# Designing a minibinder for the DsbD N-terminal domain

The target is a thiol:disulfide interchange protein DsbD N-terminal domain-containing protein from Flavobacteriaceae.

Target sequence: MFYKAQIIVTVWLLLITTVSHVEDQTRFNTPVSYTIEAPEKVRLGERFVITVAFSIEPSWYLYAPIAINTDQGRIPTKVTFKIPNGLKIIGELELPDQNRFYDTYSGDDVRMSQEFQVEKNISSGKQTIKANIIYQTCNDEICYPPVRKTIDIIITVE

Starting binder: QEFEKLKVKFKHDGKEYVAIGDIEEDEVTFKVGDKEKTVDTTDMTNEEIYEEFKKFVSDNFLPDGPDIEDLPDYEAVWFKKKR

Predicted starting complex, target first:
């Protein structure tokens, strides 16, 4: 009776096919991730903060935005914002603490924060802030190419 | 120059390609398949070298096609010199 032999062959073919299908292996390993922390709602005259928080796997790092990195052809971490009429950027981007030895950022909670002011002439309702995030991830042996992302951040003006 | 090699992988039309840039102090040699090109890199940044490399690949394999970085399974890695 052929039916049992076909079942056995099918099981073996599935196992062989699974093993033979090893090779789509070149997915990006992304040793860095980030989250955006922003208020959902803001009021006229209020100040608020948007934070980009990077989590970087052990032995990997990003480059800090200091001249030595740019002078060496490295791509420093950059976070910038495009804002609608009626918002104002207050001050400069707040960077993580830097040490003299650290031209890099590493660790699981690397934060960059920008303060904003809500002005009286802003339209109520949903407003979009565009965050442009650039970083290059390296370890001591390799670098990935720079990542450039634009993220829409929705806030509701009440 | 901090890097010794650039390696790029991508898939196009079901085929997988691997391209290599062998980086020297003042020149780089790009290789993909049986195609090869050497570029004088005096006064070039690494970003400019990468753009020349992408152009080399596009000219040989993707004329009028999408940007190589938009292809599925695109991966690029720069290898640092060991000293």
């Amino acid at each position: 009776m052929f039916y049992k032999a076909q079942i056995i062959v099918t099981v073996w073919l599935l196992l062989i096919t699974t093993v033979s299908h090893v090779e789509d292996q070149t997915r990006f390993n992304t040793p860095v991730s980030y989250t955006i922390e922003a208020p959902e709602k803001v009021r006229l005259g209020e100040r608020f903060v948007i934070t980009v928080a990077f989590s970087i796997e052990p032995s990997w790092y990003l480059y800090a935005p200091i001249a030595i990195n740019t002078d060496q052809g490295r791509i420093p971490t950059k976070v910038t914002f495009k804002i609608p009429n009626g918002l104002k950027i207050i001050g400069e981007l707040e960077l993580p603490d830097q040490n003299r030895f650290y031209d890099t950022y590493s660790g699981d909670d690397v934060r960059m924060s920008q303060e904003f002011q809500v002005e009286k002439n802003i339209s109520s309702g949903k407003q979009t802030i565009k965050a442009n995030i650039i970083y290059q991830t390296c370890n001591d042996e390799i670098c990935y190419p720079p990542v450039r992302k634009t993220i829409d951040i929705i806030i509701t003006v009440e | 120059q901090e890097f010794e090699k650039l390696k790029v992988k991508f898939k196009h039309d079901g085929k997988e390609y691997v391209a290599i840039g062998d980086i020297e102090e003042d020149e780089v040699t790009f290789k993909v398949g049986d195609k090869e090109k050497t570029v004088d890199t005096t006064d070039m940044t690494n970003e400019e070298i990468y753009e020349e490399f992408k152009k080399f690949v596009s000219d040989n394999f993707l004329p009028d096609g999408p940007d190589i970085e938009d292809l599925p399974d695109y991966e690029a890695v720069w290898f640092k010199k060991k000293r």

All structures and binding effects here, however plausible, are computed predictions rather than measurements.

## Candidate 1

Q: Binder E75 grazes target F28, while binder K80 hydrogen-bonds to target Y61 and the backbones of N139 and E141. Should E75D with K80E be avoided?

A: Yes, predicted binding drops sharply, so the starting binder remains the working design. No reliable pose emerges, perhaps because glutamate cannot donate lysine's side-chain hydrogen bonds.

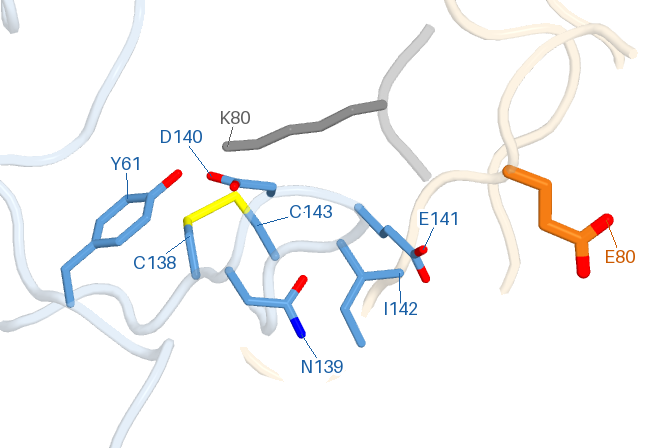
K80E overlaid on the earlier pose, with the old side chain gray, the new orange, and target residues including Y61, N139 and E141 blue. These views use one predicted model apiece and draw its polar contacts as dashes; only those that persist from model to model count as bonds in the text.

## Candidate 2

Q: Binder V77 rests against target I142 and Y144, and binder W78 pairs backbones with target C143. True or false: V77A with W78M leaves binding about equal?

A: False; predicted binding is far worse. The binder has no dependable placement, possibly because both substitutions remove nonpolar surface from its contacting strand.

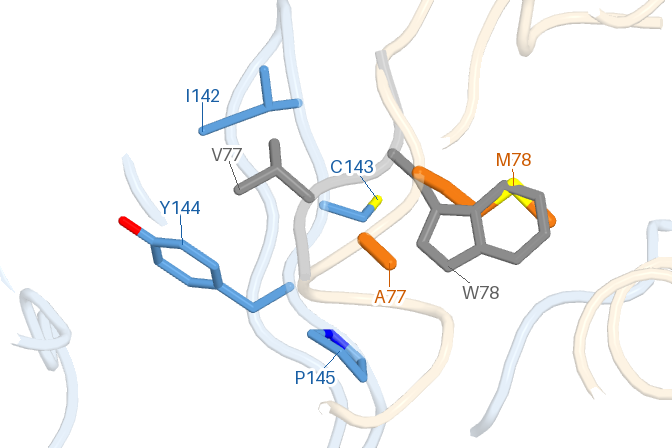
V77A and W78M overlaid on the earlier pose, beside target I142 through P145.

## Candidate 3

Q: Binder E4 and L6, in the first strand, make no lasting target contact. Would ordering E4D with L6I give me a better binder?

A: Yes, a far better one by prediction, and it becomes the working design. Neither new residue steadily touches the target, but binder E47 now meets target P146, and binder W78 meets target P145 and P146. The substitutions may adjust the fold, though their own contacts don't explain the gain.

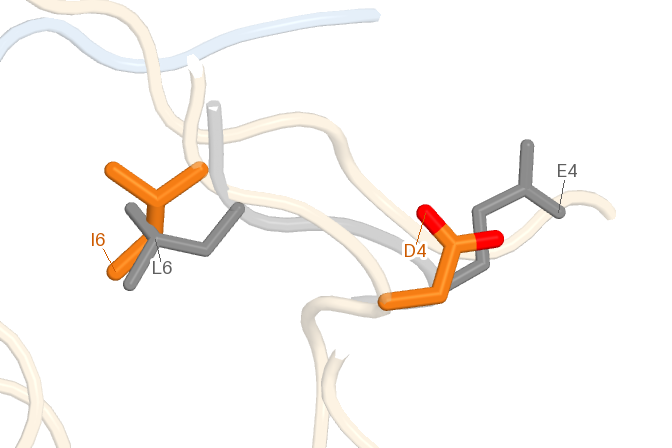
E4D and L6I, with no target residue close enough to draw.

## Candidate 4

Q: Binder E47, on the helix, forms a salt bridge with target R148, and binder W78 covers target C143, P145 and P146. Should I worry that E47Q with W78L might wreck binding?

A: Yes, binding is predicted to worsen greatly. Binder Q47 adds contact with target I75 but only hydrogen-bonds to R148, and binder L78 misses target P146. Losing the charge, the broad ring or both may be responsible.

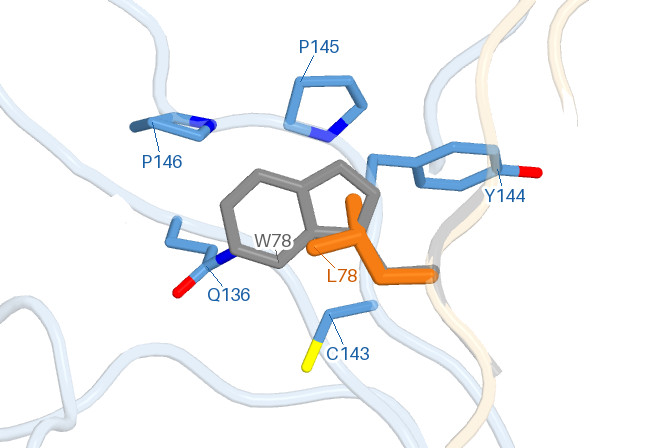
W78L beside target C143, P145 and P146.

## Candidate 5

Q: Binder loop residue F3 leans on target C143, and binder E75 skims target N29. Should F3Y with E75L be avoided?

A: Yes, modelled binding falls steeply. Binder Y3 adds a hydrogen bond to target Q136, and binder L75 meets target Y144. However, binder W78 loses target P146, which may outweigh those additions.

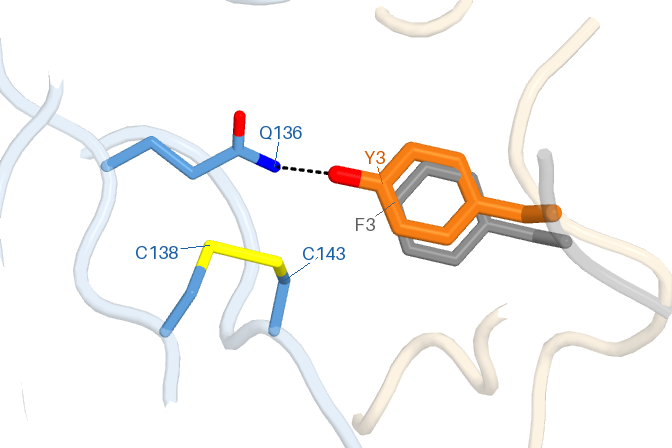
F3Y near target Q136, C138 and C143.

## Candidate 6

Q: Binder E47 touches target P146 and pairs with R148, while binder E75 brushes target N29. True or false: E47D with E75Q binds about as well as the working design?

A: False; it is predicted to bind far worse. The salt bridge disappears, binder Q75 has no steady partner, and binder W78 loses target P146. Aspartate keeps the charge but is probably too short to reach target R148.

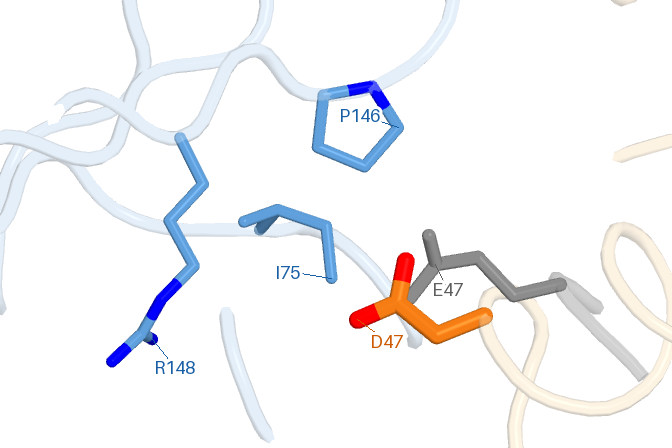
E47D near target I75, P146 and R148.

## Candidate 7

Q: Binder loop residue E2 forms a salt bridge with target R74, and binder W78 lies across target C143, P145 and P146. Would ordering E2W with W78V improve my binder?

A: No, expect a much worse one, with no convincing pose. Tryptophan cannot supply the charge pairing, and valine probably covers too little of the prolines.

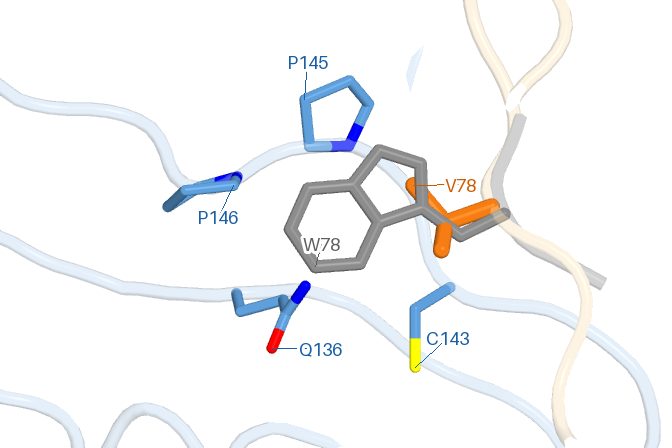
W78V beside target C143, P145 and P146.

## Candidate 8

Q: Binder loop residue E24 has no steady target contact, while binder A76 sits against target P145. Should I fear for binding with E24D and A76Q?

A: Yes, a large loss is predicted. Binder D24 stays uninvolved and Q76 still touches target P145, but binder Y50 and W78 lose that proline, and binder E47 loses target P146. The longer glutamine may wedge the surfaces apart.

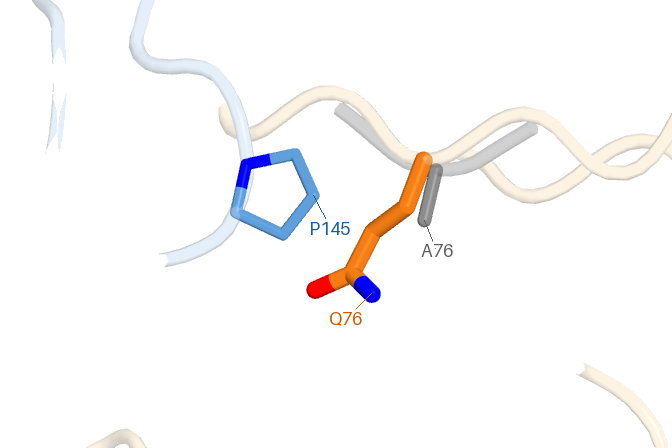
A76Q at target P145, with the old binder overlaid on the new pose.

## Candidate 9

Q: Binder F79 contacts target I142, and binder K80 hydrogen-bonds to target Y61, Y63, N139 and E141. Should F79N with K80Y be avoided?

A: Yes, predicted binding plunges, and the pose is uncertain. Asparagine offers little nonpolar surface, and a rigid tyrosine probably cannot reproduce lysine's hydrogen bonds.

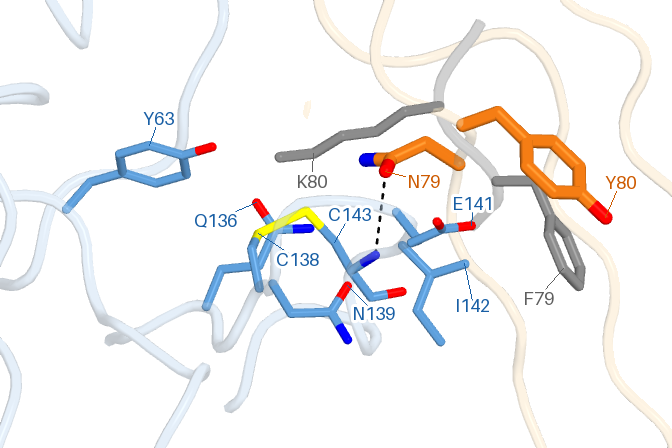
F79N and K80Y near target Y63, N139, E141 and I142.

## Candidate 10

Q: Binder F3 touches target C143, and binder E47 pairs with target R148. True or false: F3M with E47I roughly matches the working design?

A: False; computed binding is far weaker. Binder M3 keeps target C143, binder I47 meets target I75 and P146, and binder N46 also reaches target I75. This packing apparently cannot make up for the lost salt bridge, the lost ring or both.

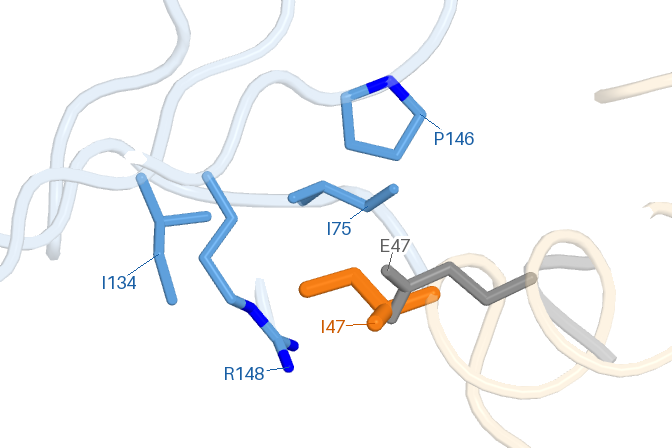
E47I beside target I75, P146 and R148.

## Candidate 11

Q: Binder Y50, on the helix, presses on target P145, and binder F79 on target I142. Would ordering Y50E with F79H get me a better binder?

A: No, a far worse one is predicted, without a trustworthy pose. Both replacements are more polar, which likely suits these nonpolar partners poorly.

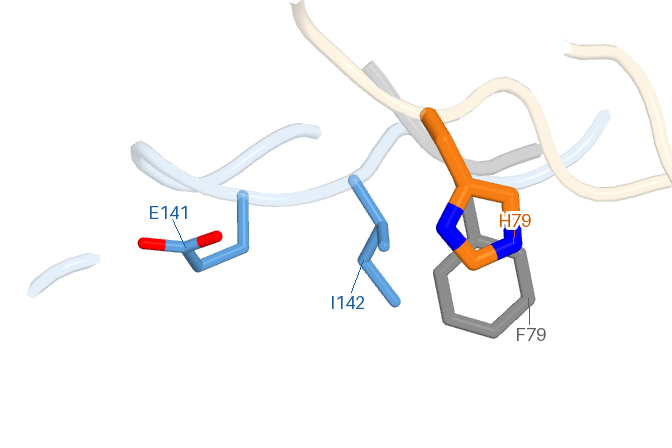
F79H beside target E141 and I142.

## Candidate 12

Q: Binder F3 meets target C143, and binder A76 meets target P145. I'm worried F3S with A76M might ruin binding. Should I be?

A: Yes, predicted binding worsens severely, and no clear arrangement emerges. Serine gives up the ring's packing surface, while methionine may crowd the proline.

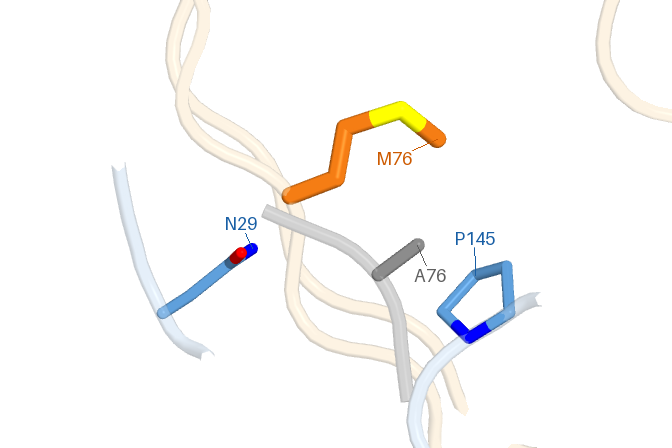
A76M overlaid on the earlier pose, near target N29 and P145.

## Candidate 13

Q: Binder A76 and F79 lie against target P145 and I142, respectively. Should A76R with F79Y be avoided?

A: Yes, modelled binding drops heavily, leaving the placement unresolved. Arginine is plausibly too large for alanine's spot, though tyrosine's added hydroxyl could also contribute.

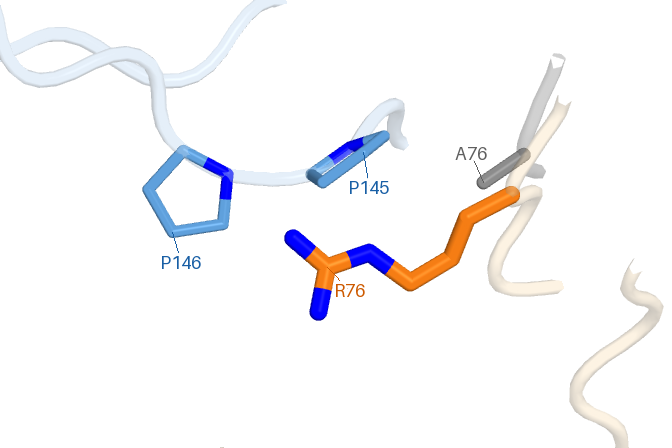
A76R near target P145 and P146.

## Candidate 14

Q: Binder V77 contacts target I142 and Y144, and binder W78 now reaches target P145 and P146 as well as C143. True or false: V77A with W78M, repeated on this working design, leaves binding about equal?

A: False; predicted binding is again far worse, with no reliable pose. E4D and L6I apparently cannot compensate for smaller side chains here.

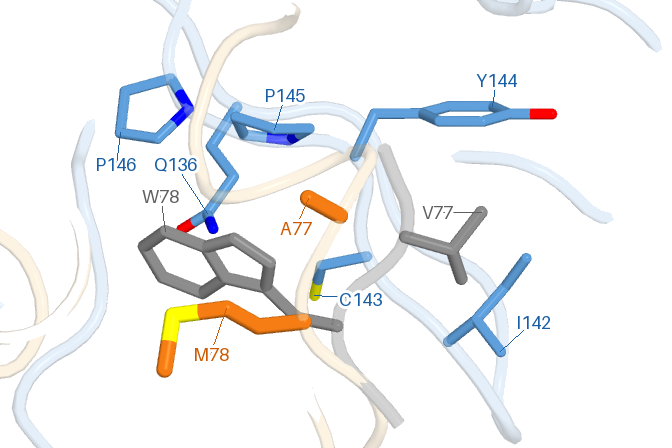
V77A and W78M overlaid on the earlier pose, near target I142 through P146.

## Candidate 15

Q: In a binder loop, P72 has no lasting target contact and Y74 grazes target F28. Would ordering P72I with Y74L give me a better binder?

A: No, expect a much worse one that cannot be placed with confidence. Such sparse contacts don't explain the loss; proline's rigidity may help position the following strand.

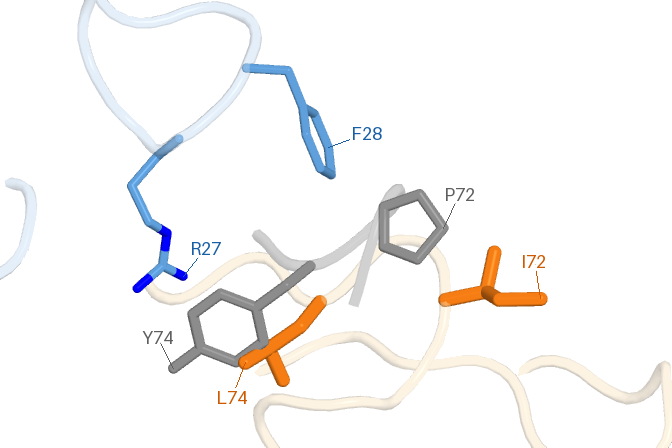
P72I and Y74L near target R27 and F28.

## Candidate 16

Q: On the binder helix, N46 brushes target G73, while binder F53 has no steady target contact. Should I worry that N46P with F53M might wreck binding?

A: No, it is predicted to enhance binding, and both substitutions join the working design. Contacts at these positions are unchanged and don't explain the gain. Proline might steady the start of the helix, or methionine might ease internal packing.

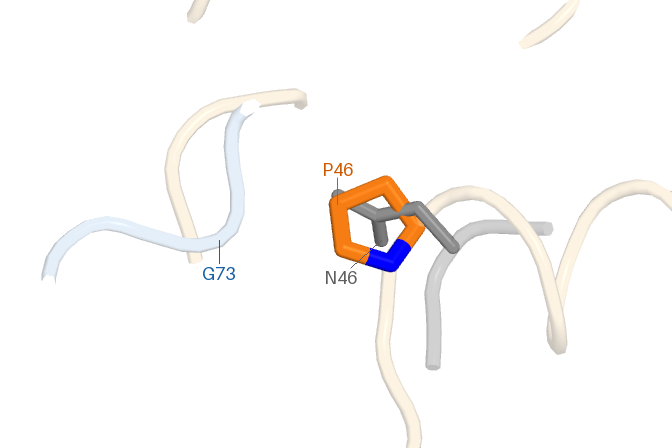
N46P beside target G73.

## Candidate 17

Q: Binder loop residue D70 skims target R27, and binder V77 nestles against target I142 and Y144. Should D70Y with V77Y be avoided?

A: Yes, predicted binding falls sharply, with no credible pose. Tyrosine may overfill valine's space, and removing an acid near target R27 could also hurt.

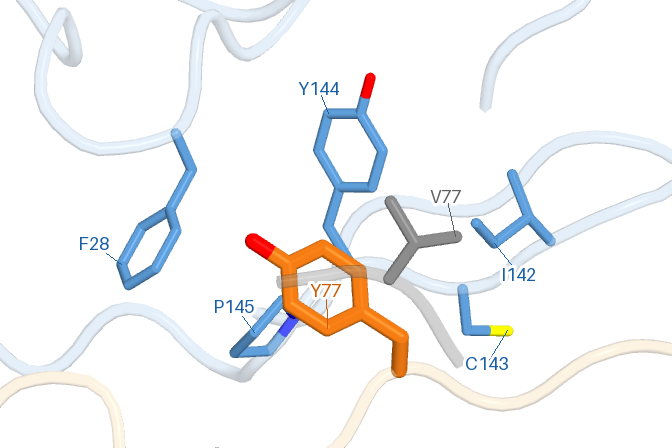
V77Y near target F28, I142 and Y144.

## Candidate 18

Q: Binder D70 lightly touches target R27, and binder A76 abuts target P145. True or false: D70Y with A76F binds about as well as the working design?

A: False; modelled binding is far worse, and the pose is uncertain. Crowding at position 76 would fit every replacement tried there, although D70Y may share the blame.

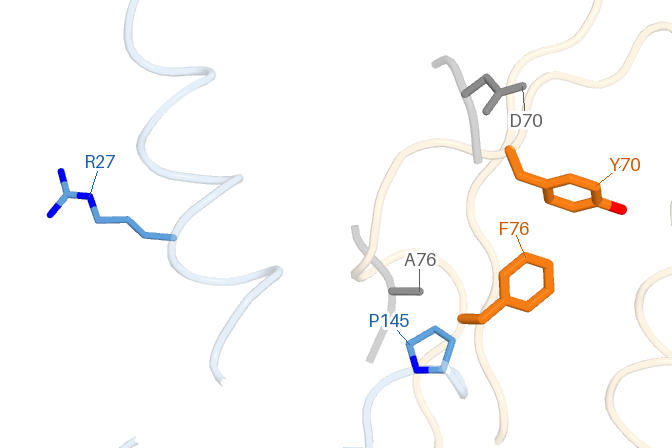
D70Y and A76F near target R27 and P145.

## What the predictions favor

The best design is candidate 16, which carries E4D, L6I, N46P and F53M. It has a confidently modelled interface and is predicted to bind far better than the start.

Final binder: QEFDKIKVKFKHDGKEYVAIGDIEEDEVTFKVGDKEKTVDTTDMTPEEIYEEMKKFVSDNFLPDGPDIEDLPDYEAVWFKKKR

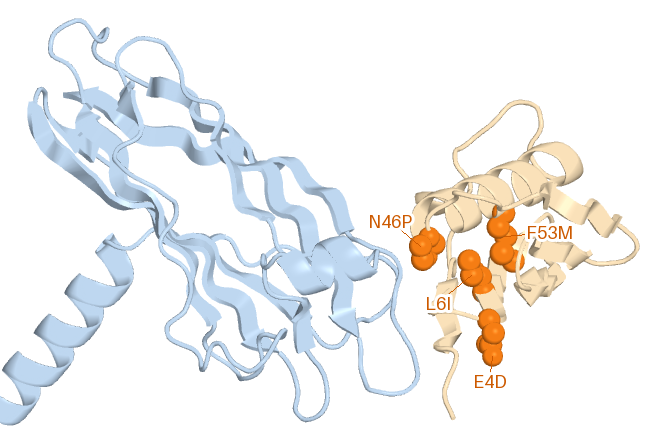
The final complex, with the target pale blue, the binder pale orange and side chains that differ from the start as orange spheres.

Substitutions always come in pairs here, so preferences at single positions are inferences. The predictions favor a binder strand that pairs backbones with target E141 and C143. Along it, they favor small A76 against target P145, compact V77 against target I142 and Y144, broad W78 over target Q136, P145 and P146, and nonpolar F79 on target I142. Binder K80 supplies a long hydrogen-bond donor for target Y61, Y63 and the N139 backbone.

Around that strand, binder E47 offers both the charge and the reach for target R148, and binder E2 pairs with target R74. The binder's aromatic F3, Y50 and Y74 cover target C143, P145 and F28, respectively.

The predictions argue against enlarging binder A76, resizing V77, shrinking W78, making F79 more polar, or replacing F3, E47 or K80. Both predicted gains preserve these residues and alter positions with little or no target contact, although the loss with P72I and Y74L shows that such positions are not automatically safe.